# Side-chain changes in a minibinder against a thiamine pyrophosphate-dependent enzyme

The target is a thiamine pyrophosphate-dependent enzyme from Pseudomonadota.

Target sequence: MNKNELIKMVITKFASHPIIFTTGYASRIAYLLKPEAVNHFYMVGSMGMASAIGRGVASQLSDNSHCPVIVDGEGALLMGLHSLVLEQEASGKILHIIANDASYSSTGGQHIPVSVDYLSGFALAAGYGLVKDLNPSEESFAYELEMAASSIKSGFSALLNCTIEPGPEPLGRIDLPLPQIASRFNAFIEEKGSKILFL

Starting binder sequence: MTADEIVRQALRQLLEIRQQLYEQATPEDPAFIASIKRRVEGLQKVVRNFFAPGDPEGAEYMRAIDELQRKLDELES

Structure prediction before any mutation:
């Protein structure tokens, strides 16, 4: 499967969850697929911050039934490793999906998937309840999303490291101003979080 | 910090945590021991995939991890 198909499945499965997309193509793909989604946050700049924001959102939720979902690339995961190593201390749990599209081959090169097996080893070492390295199909990815949702309901973060094909380049831009994206996302989080916030 | 420094810092931090948690482990709590062993398997995966074969730093980490594994096995016997 490709990155576009992966993101579409994540958006569909987790329509009632906060979803935080790493900067770049993942955010653009997600926005173009569902520009009206109030549960999406698109990172700008700050490589590696998506998982930290996801942890912060998780701490505001009353239970794990609406756990944040993070769609990262391998570089963003690496730069955010500090968030993974704190899993045992974290009150809120997250679903971390790594959309690892291998570098496309040039005319003289081989298409070589970049292994990130050491990064999933960190999630396992940190105390994540479900950690999978996948080359998913549409069917197998749907199954793994269901298993990951179950792990989080049991009180453990999950990481799915997905080796996928690059998708088509997104043919548009995120044309909603960031303050408006942030405002609708914050309203969604307040609705899902706690009625205690009215103190 | 470079990517290599980030990886090394996380590896040291997690290994130290598992060594400290081993000190709290007892034979009466086999689920706790099994949990530590599973996390130590994650550290093995990191070392095997991050360091080149024969790297002396990787070998040093593997010796520390293997010692922790042996200590956990001894608690189970």
């Amino acid at each position: 499967m490709n990155k576009n198909e992966l993101i579409k499945m994540v958006i569909t499965k987790f329509a009632s969850h906060p979803i935080i997309f790493t900067t770049g193509y993942a955010s653009r793909i997600a926005y173009l697929l569902k520009p009206e989604a109030v549960n999406h946050f698109y990172m700008v700049g700050s490589m590696g911050m998506a998982s930290a924001i996801g942890r912060g959102v998780a701490s505001q939720l009353s239970d794990n039934s609406h756990c944040p979902v993070i769609v990262d690339g391998e570089g963003a995961l690496l730069m955010g490793l500090h968030s993974l190593v704190l899993e045992q201390e974290a009150s809120g749990k997250i679903l971390h999906i790594i959309a690892n599209d291998a570098s496309y081959s040039s005319t003289g090169g081989q298409h070589i998937p970049v292994s990130v097996d050491y990064l999933s080893g960190f999630a396992l070492a940190a105390g994540y309840g479900l950690v999978k390295d996948l080359n998913p199909s549409e069917e197998s990815f749907a199954y793994e999303l269901e298993m990951a949702a179950s792990s989080i309901k049991s009180g453990f973060s999950a990481l799915l490291n997905c080796t996928i094909e690059p998708g088509p380049e997104p043919l548009g831009r995120i044309d909603l101003p960031l303050p408006q994206i942030a405002s609708r996302f914050n309203a969604f989080i307040e609705e899902k979080g706690s009625k205690i916030l009215f103190l | 910090m470079t990517a290599d420094e980030i990886v090394r810092q996380a590896l040291r931090q997690l290994l130290e945590i598992r060594q400290q948690l081993y000190e709290q482990a007892t034979p009466e709590d086999p689920a706790f021991i099994a949990s530590i062993k599973r996390r130590v398997e994650g550290l093995q995966k990191v070392v095997r995939n991050f360091f080149a074969p024969g790297d002396p730093e990787g070998a040093e980490y593997m010796r520390a991890i293997d010692e922790l594994q042996r200590k956990l096995d001894e608690l189970e016997s």

Every structure described here, and every gain, loss or tie, is computed rather than measured.

## N49D

What happens when Asn49, on the binder's second helix, becomes a negatively charged aspartate?

Prediction: The design binds worse than the starting one. Asn49 rests against the target's Tyr118. Aspartate keeps that contact but sits close to the target's Asp117, where the like charges probably repel. Nearby, binder Lys45 loses its hydrogen bond to target Ser120 and its salt bridge with Asp133. The change is dropped.

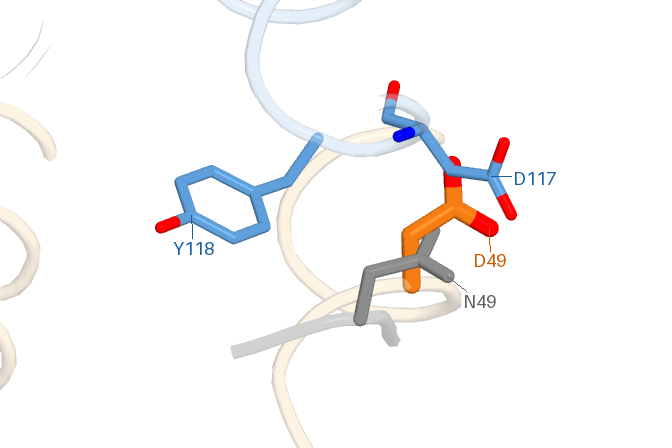
N49D beside target Asp117 and Tyr118, with the old side chain in gray, the new one in orange and target residues in blue. Dashes in these pictures mark polar contacts in a single prediction; some don't hold up in repeat predictions, and the text doesn't count them.

## G42A

How does the second helix respond when Gly42 gains a methyl group as alanine?

Prediction: Binding gets worse, so glycine stays. Gly42 only grazes the target's Gly121, Leu124 and Ala125. Alanine meets the latter two more fully, but binder Leu43 loses target Ala125, and binder Lys45 loses target Ser120 and Gly121. Even a methyl group may hold the helices apart here.

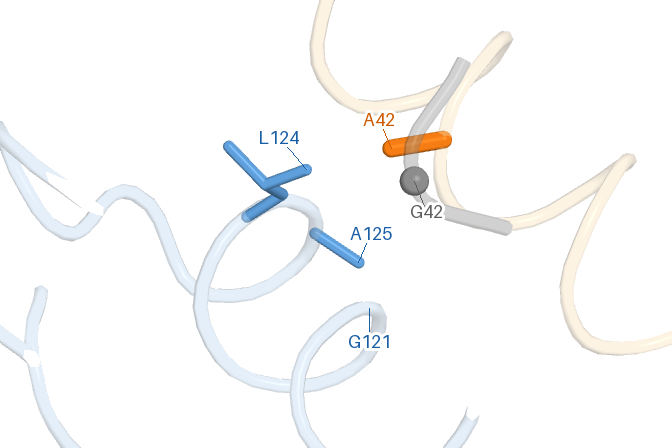
G42A with target Gly121, Leu124 and Ala125.

## R39H

What if histidine replaces Arg39 on the binder's second helix?

Prediction: It binds about the same. Arginine donates hydrogen bonds to the target backbone at Leu124 and Tyr128 and lies against Ala125 and Gly127. Histidine gives up those bonds but keeps the packing, while binder Arg18 gains a bond to the backbone of target Ala126, which may compensate. Arg39 is retained.

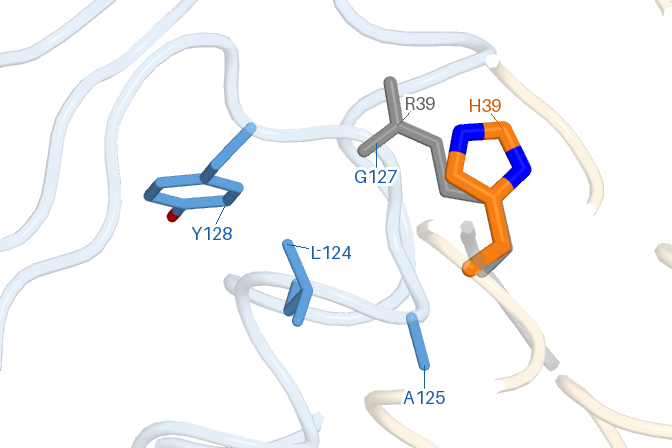
R39H with target Leu124, Ala125, Gly127 and Tyr128.

## K45Y

What comes of exchanging the second helix's charged Lys45 for an aromatic tyrosine?

Prediction: This version binds worse and is set aside. Lysine touches the target's Asp117 and Gly121, hydrogen-bonds to Ser120 and forms a salt bridge with Asp133. Tyrosine trades all of this for contact with target Tyr118, apparently a poor substitute for a positive charge beside acidic residues.

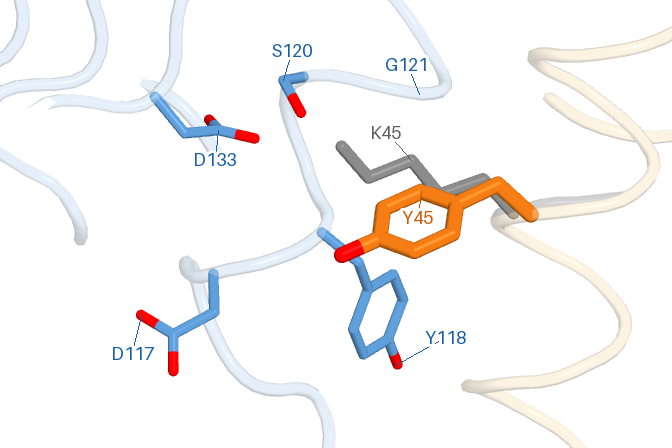
K45Y with target Asp117, Tyr118, Ser120, Gly121 and Asp133.

## N49G

What happens when binder Asn49 becomes glycine, which has no side chain?

Prediction: The design binds far better. The asparagine's contact with target Tyr118 gives way to a faint brush with Tyr118 and Pro113, and binder Leu11 loses target Phe122, so the contacts do not explain the gain. Glycine may relieve crowding or let the backbone adopt a shape less accessible to asparagine or aspartate. N49G is carried forward in the best design so far.

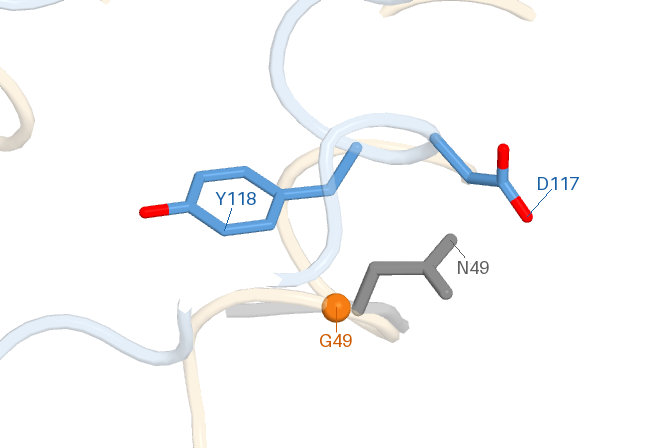
N49G beside target Asp117 and Tyr118.

## F50I

Next door on the binder, what does a branched isoleucine do in place of Phe50?

Prediction: It binds worse than the best design so far, and Phe50 stays. Both side chains touch the target's Tyr118, so no lost partner accounts for the result. A flat aromatic ring may simply fit against the tyrosine better.

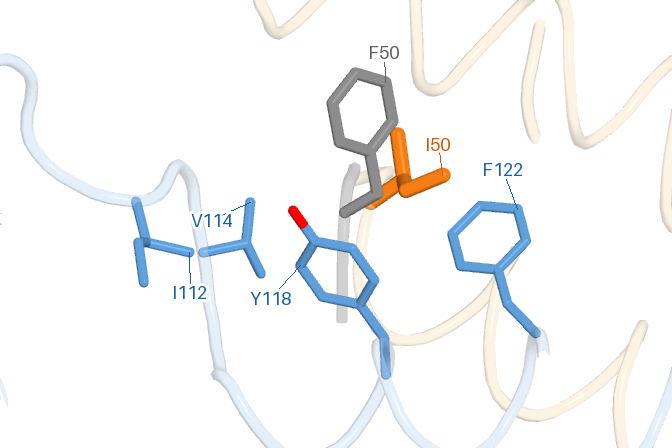
F50I with target Ile112, Val114, Tyr118 and Phe122.

## L21M

On the binder's first helix, what follows if Leu21 becomes the more flexible methionine?

Prediction: Binding is essentially unchanged. Either residue only skims the target's Gln88, which suggests a peripheral position where similar hydrophobic side chains are interchangeable. Leucine is kept.

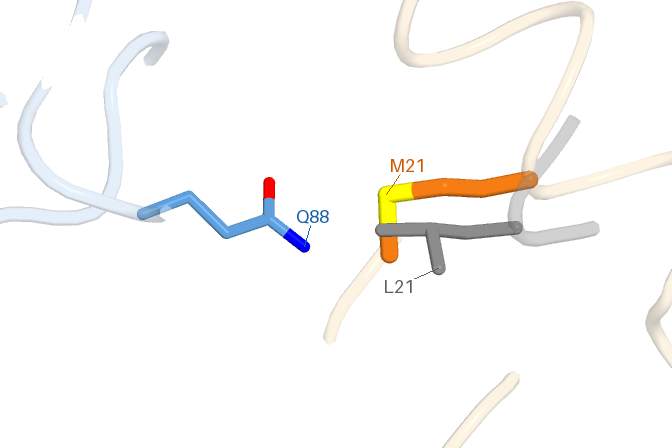
L21M near target Gln88.

## L14K

How does the binder fare with lysine in place of Leu14 on its first helix?

Prediction: It binds far worse, and the change is dropped. Leucine nestles among the target's Val85, Phe122, Ala125 and Ala126, all nonpolar. Of these, lysine keeps only Phe122. The likely cost is lost packing, together with a charged group placed where little can replace its contact with water.

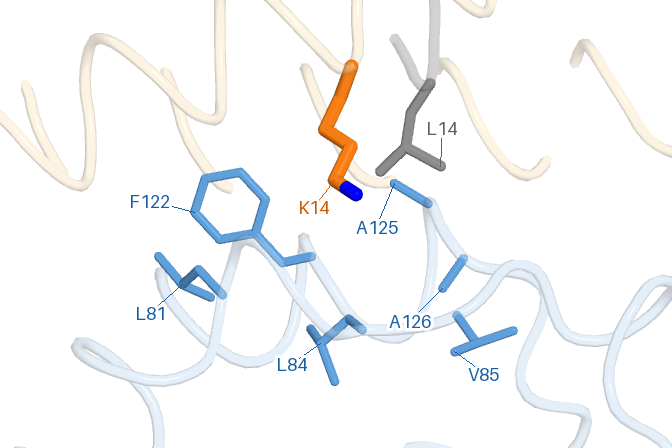
L14K among target Leu81, Leu84, Val85, Phe122, Ala125 and Ala126.

## L14W

And what if the same leucine becomes tryptophan?

Prediction: The design binds worse, so Leu14 remains. Tryptophan keeps all of leucine's partners and also reaches target Leu84, while binder Lys45 loses touch with target Asp117. The large ring may shift how the helices sit, suggesting that size matters here as well as hydrophobicity.

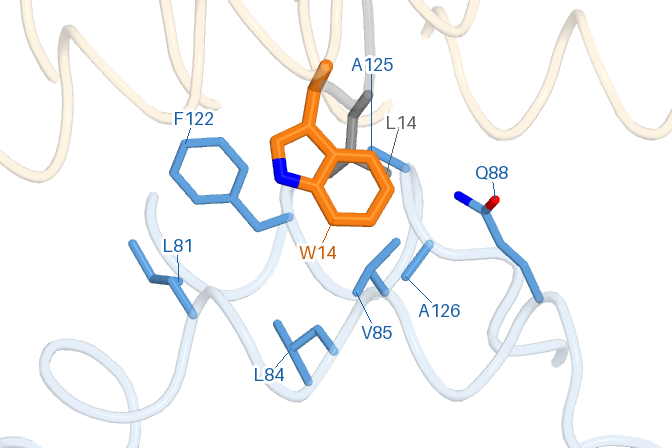
L14W among target residues including Leu84, Val85, Phe122, Ala125 and Ala126.

## V46F

What is the effect of enlarging Val46, on the binder's second helix, to phenylalanine?

Prediction: Binding is worse, and valine stays. Valine fits against the target's Tyr118, Gly121 and Phe122, whereas phenylalanine loses Gly121. On the first helix, binder Ile6, Val7 and Leu14 lose target Leu81, Phe122 and Val85, respectively. The ring seems to displace the binder, outweighing new backbone hydrogen bonds between its Gly49 and target Val114 and Ser115.

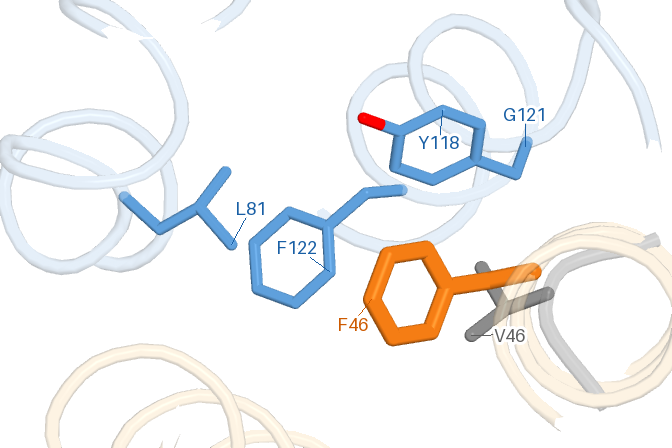
V46F with target Leu81, Tyr118, Gly121 and Phe122.

## E41R

What does reversing a charge on the second helix, from Glu41 to arginine, do?

Prediction: The design binds about as well as before. Neither side chain makes lasting contact with the target, which probably explains why the sign of the charge matters little. Glu41 is retained.

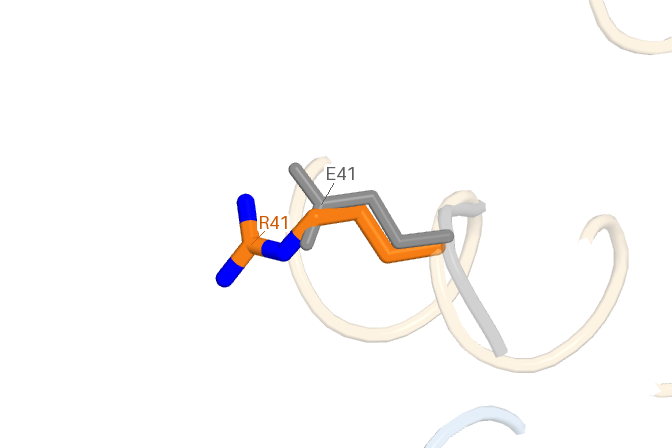
E41R, with no target residue close enough to be drawn.

## D4F

Near the start of the binder's first helix, what if Asp4 becomes phenylalanine?

Prediction: This design binds worse and is not kept. Aspartate lightly brushes the target's His111, while phenylalanine finds no steady partner. Elsewhere, the backbones of binder Gly49 and Phe50 gain hydrogen bonds to the target, so the contacts leave the decline unexplained. An exposed hydrophobic ring is one possible liability.

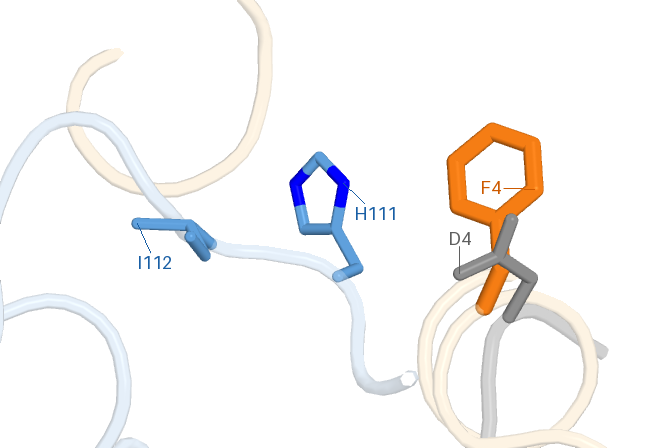
D4F near target His111 and Ile112.

## K45N

How does a shorter, neutral asparagine compare with binder Lys45?

Prediction: It binds worse, so lysine stays. In the best design so far, lysine lies along the target's Asp117, Tyr118 and Gly121, bonds to Ser120 and the Asp117 backbone, and pairs with Asp133. Asparagine only just reaches Tyr118. Taken with K45Y, this points to a need for both reach and positive charge.

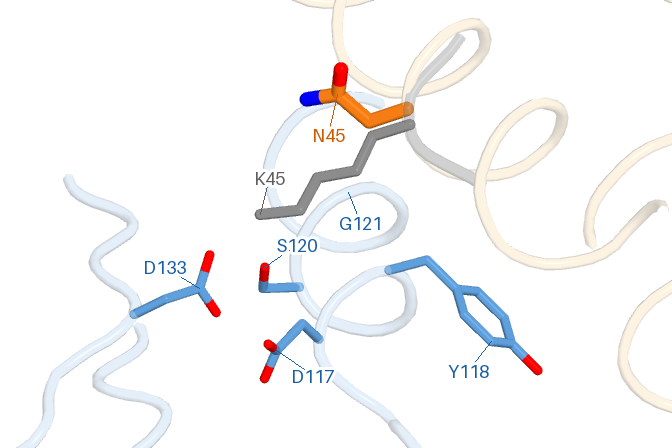
K45N with target Asp117, Tyr118, Ser120, Gly121 and Asp133.

## A10V

What is the effect of enlarging Ala10, on the binder's first helix, to valine?

Prediction: The design binds better. Alanine touches only the target's Phe122, while valine also reaches Leu81 and His82, and binder Gln9 gains a hydrogen bond to that histidine. The added methyl groups appear to fill spare room. A10V joins N49G in the best design so far.

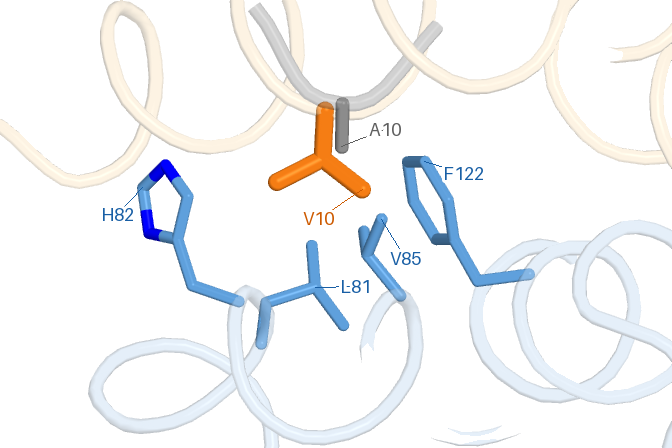
A10V with target Leu81, His82, Val85 and Phe122.

## R38L

What happens when Arg38, on the binder's second helix, becomes a nonpolar leucine?

Prediction: Binding stays about level. Leucine preserves the contact with target Leu124 but cannot make arginine's hydrogen bonds to the backbone of Tyr128 and Gly129. Those bonds seem to add little, perhaps because water serves the same groups nearly as well. Arg38 is kept.

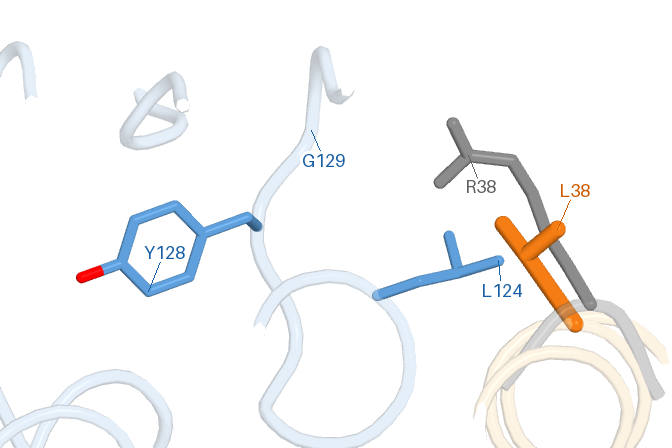
R38L with target Leu124, Tyr128 and Gly129.

## R18N

What comes of shortening Arg18, on the binder's first helix, to asparagine?

Prediction: It binds better. Both residues hydrogen-bond to the backbone of target Ala125, but with asparagine present, binder Arg39 gains bonds to the target backbone at Ala125 and Ala126. A smaller, uncharged neighbor may let Arg39 settle there. R18N is carried forward with A10V and N49G.

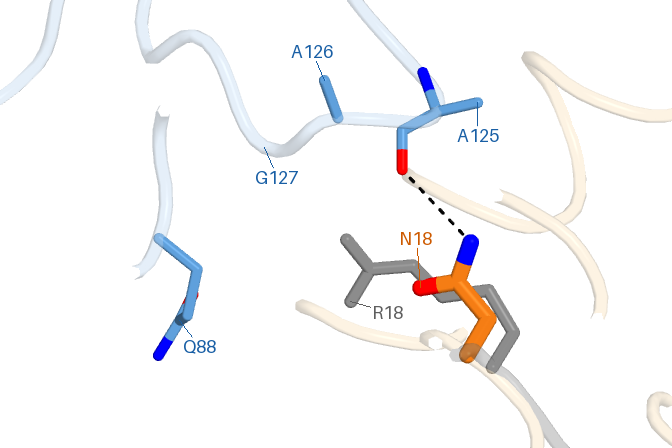
R18N with target Gln88, Ala125, Ala126 and Gly127.

## R39L

What happens when binder Arg39 becomes leucine?

Prediction: The design binds far worse, and arginine stays. Leucine still touches target Ala125 but loses Gly127 and the backbone bonds to Ala125 and Ala126. Binder Asn18 also loses its bond to Ala125. Histidine was tolerated earlier, though with Arg18 still present, so the site may need a polar side chain that reaches Gly127 more than arginine itself.

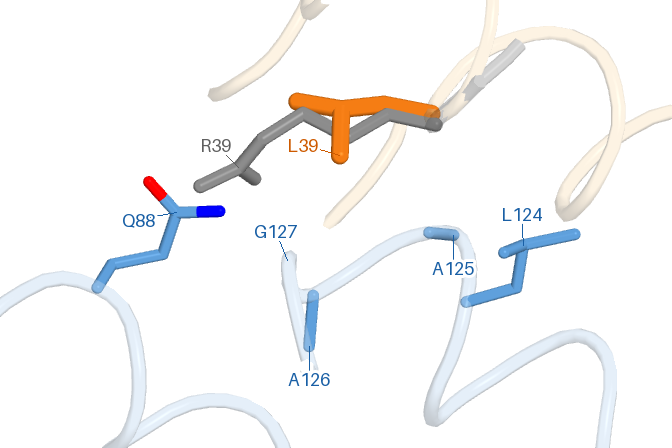
R39L with target Gln88, Leu124, Ala125, Ala126 and Gly127.

## A10V, R18N and N49G together

The best design overall carries these three changes and is predicted to bind far better than the starting one.

Final binder sequence: MTADEIVRQVLRQLLEINQQLYEQATPEDPAFIASIKRRVEGLQKVVRGFFAPGDPEGAEYMRAIDELQRKLDELES

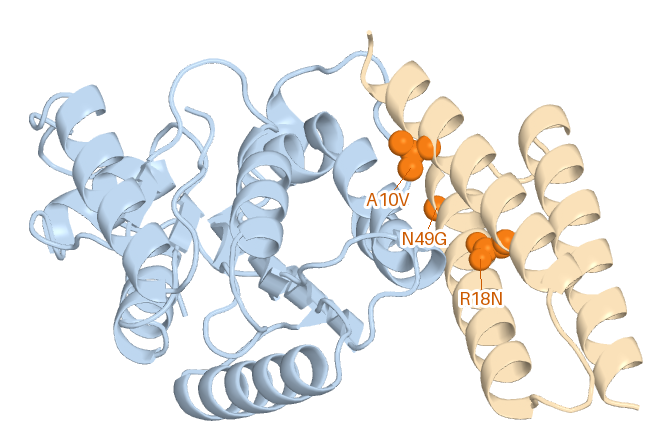
The final complex, with the target in pale blue, the binder in pale orange and the side chains that differ from the start as orange spheres.

So what does this target want from a binder? The predictions favor medium-sized hydrophobic side chains against the target surface formed by Leu81, Val85, Phe122 and Ala125: valine at binder positions 10 and 46, and leucine at 14. They also favor phenylalanine at 50 against target Tyr118, and glycine at 42 and 49.

Around that core, they favor a long, positive Lys45 directed at target Ser120 and Asp133. The target backbone at Ala125 and Ala126 is best served by a short polar Asn18 working beside Arg39. Binder positions 21, 38 and 41 tolerate the substitutions tried.

For better predicted binding, avoid a charge at binder position 14, large rings at 4, 14 or 46, an acid at 49 beside target Asp117, a neutral residue at 45 and a nonpolar one at 39.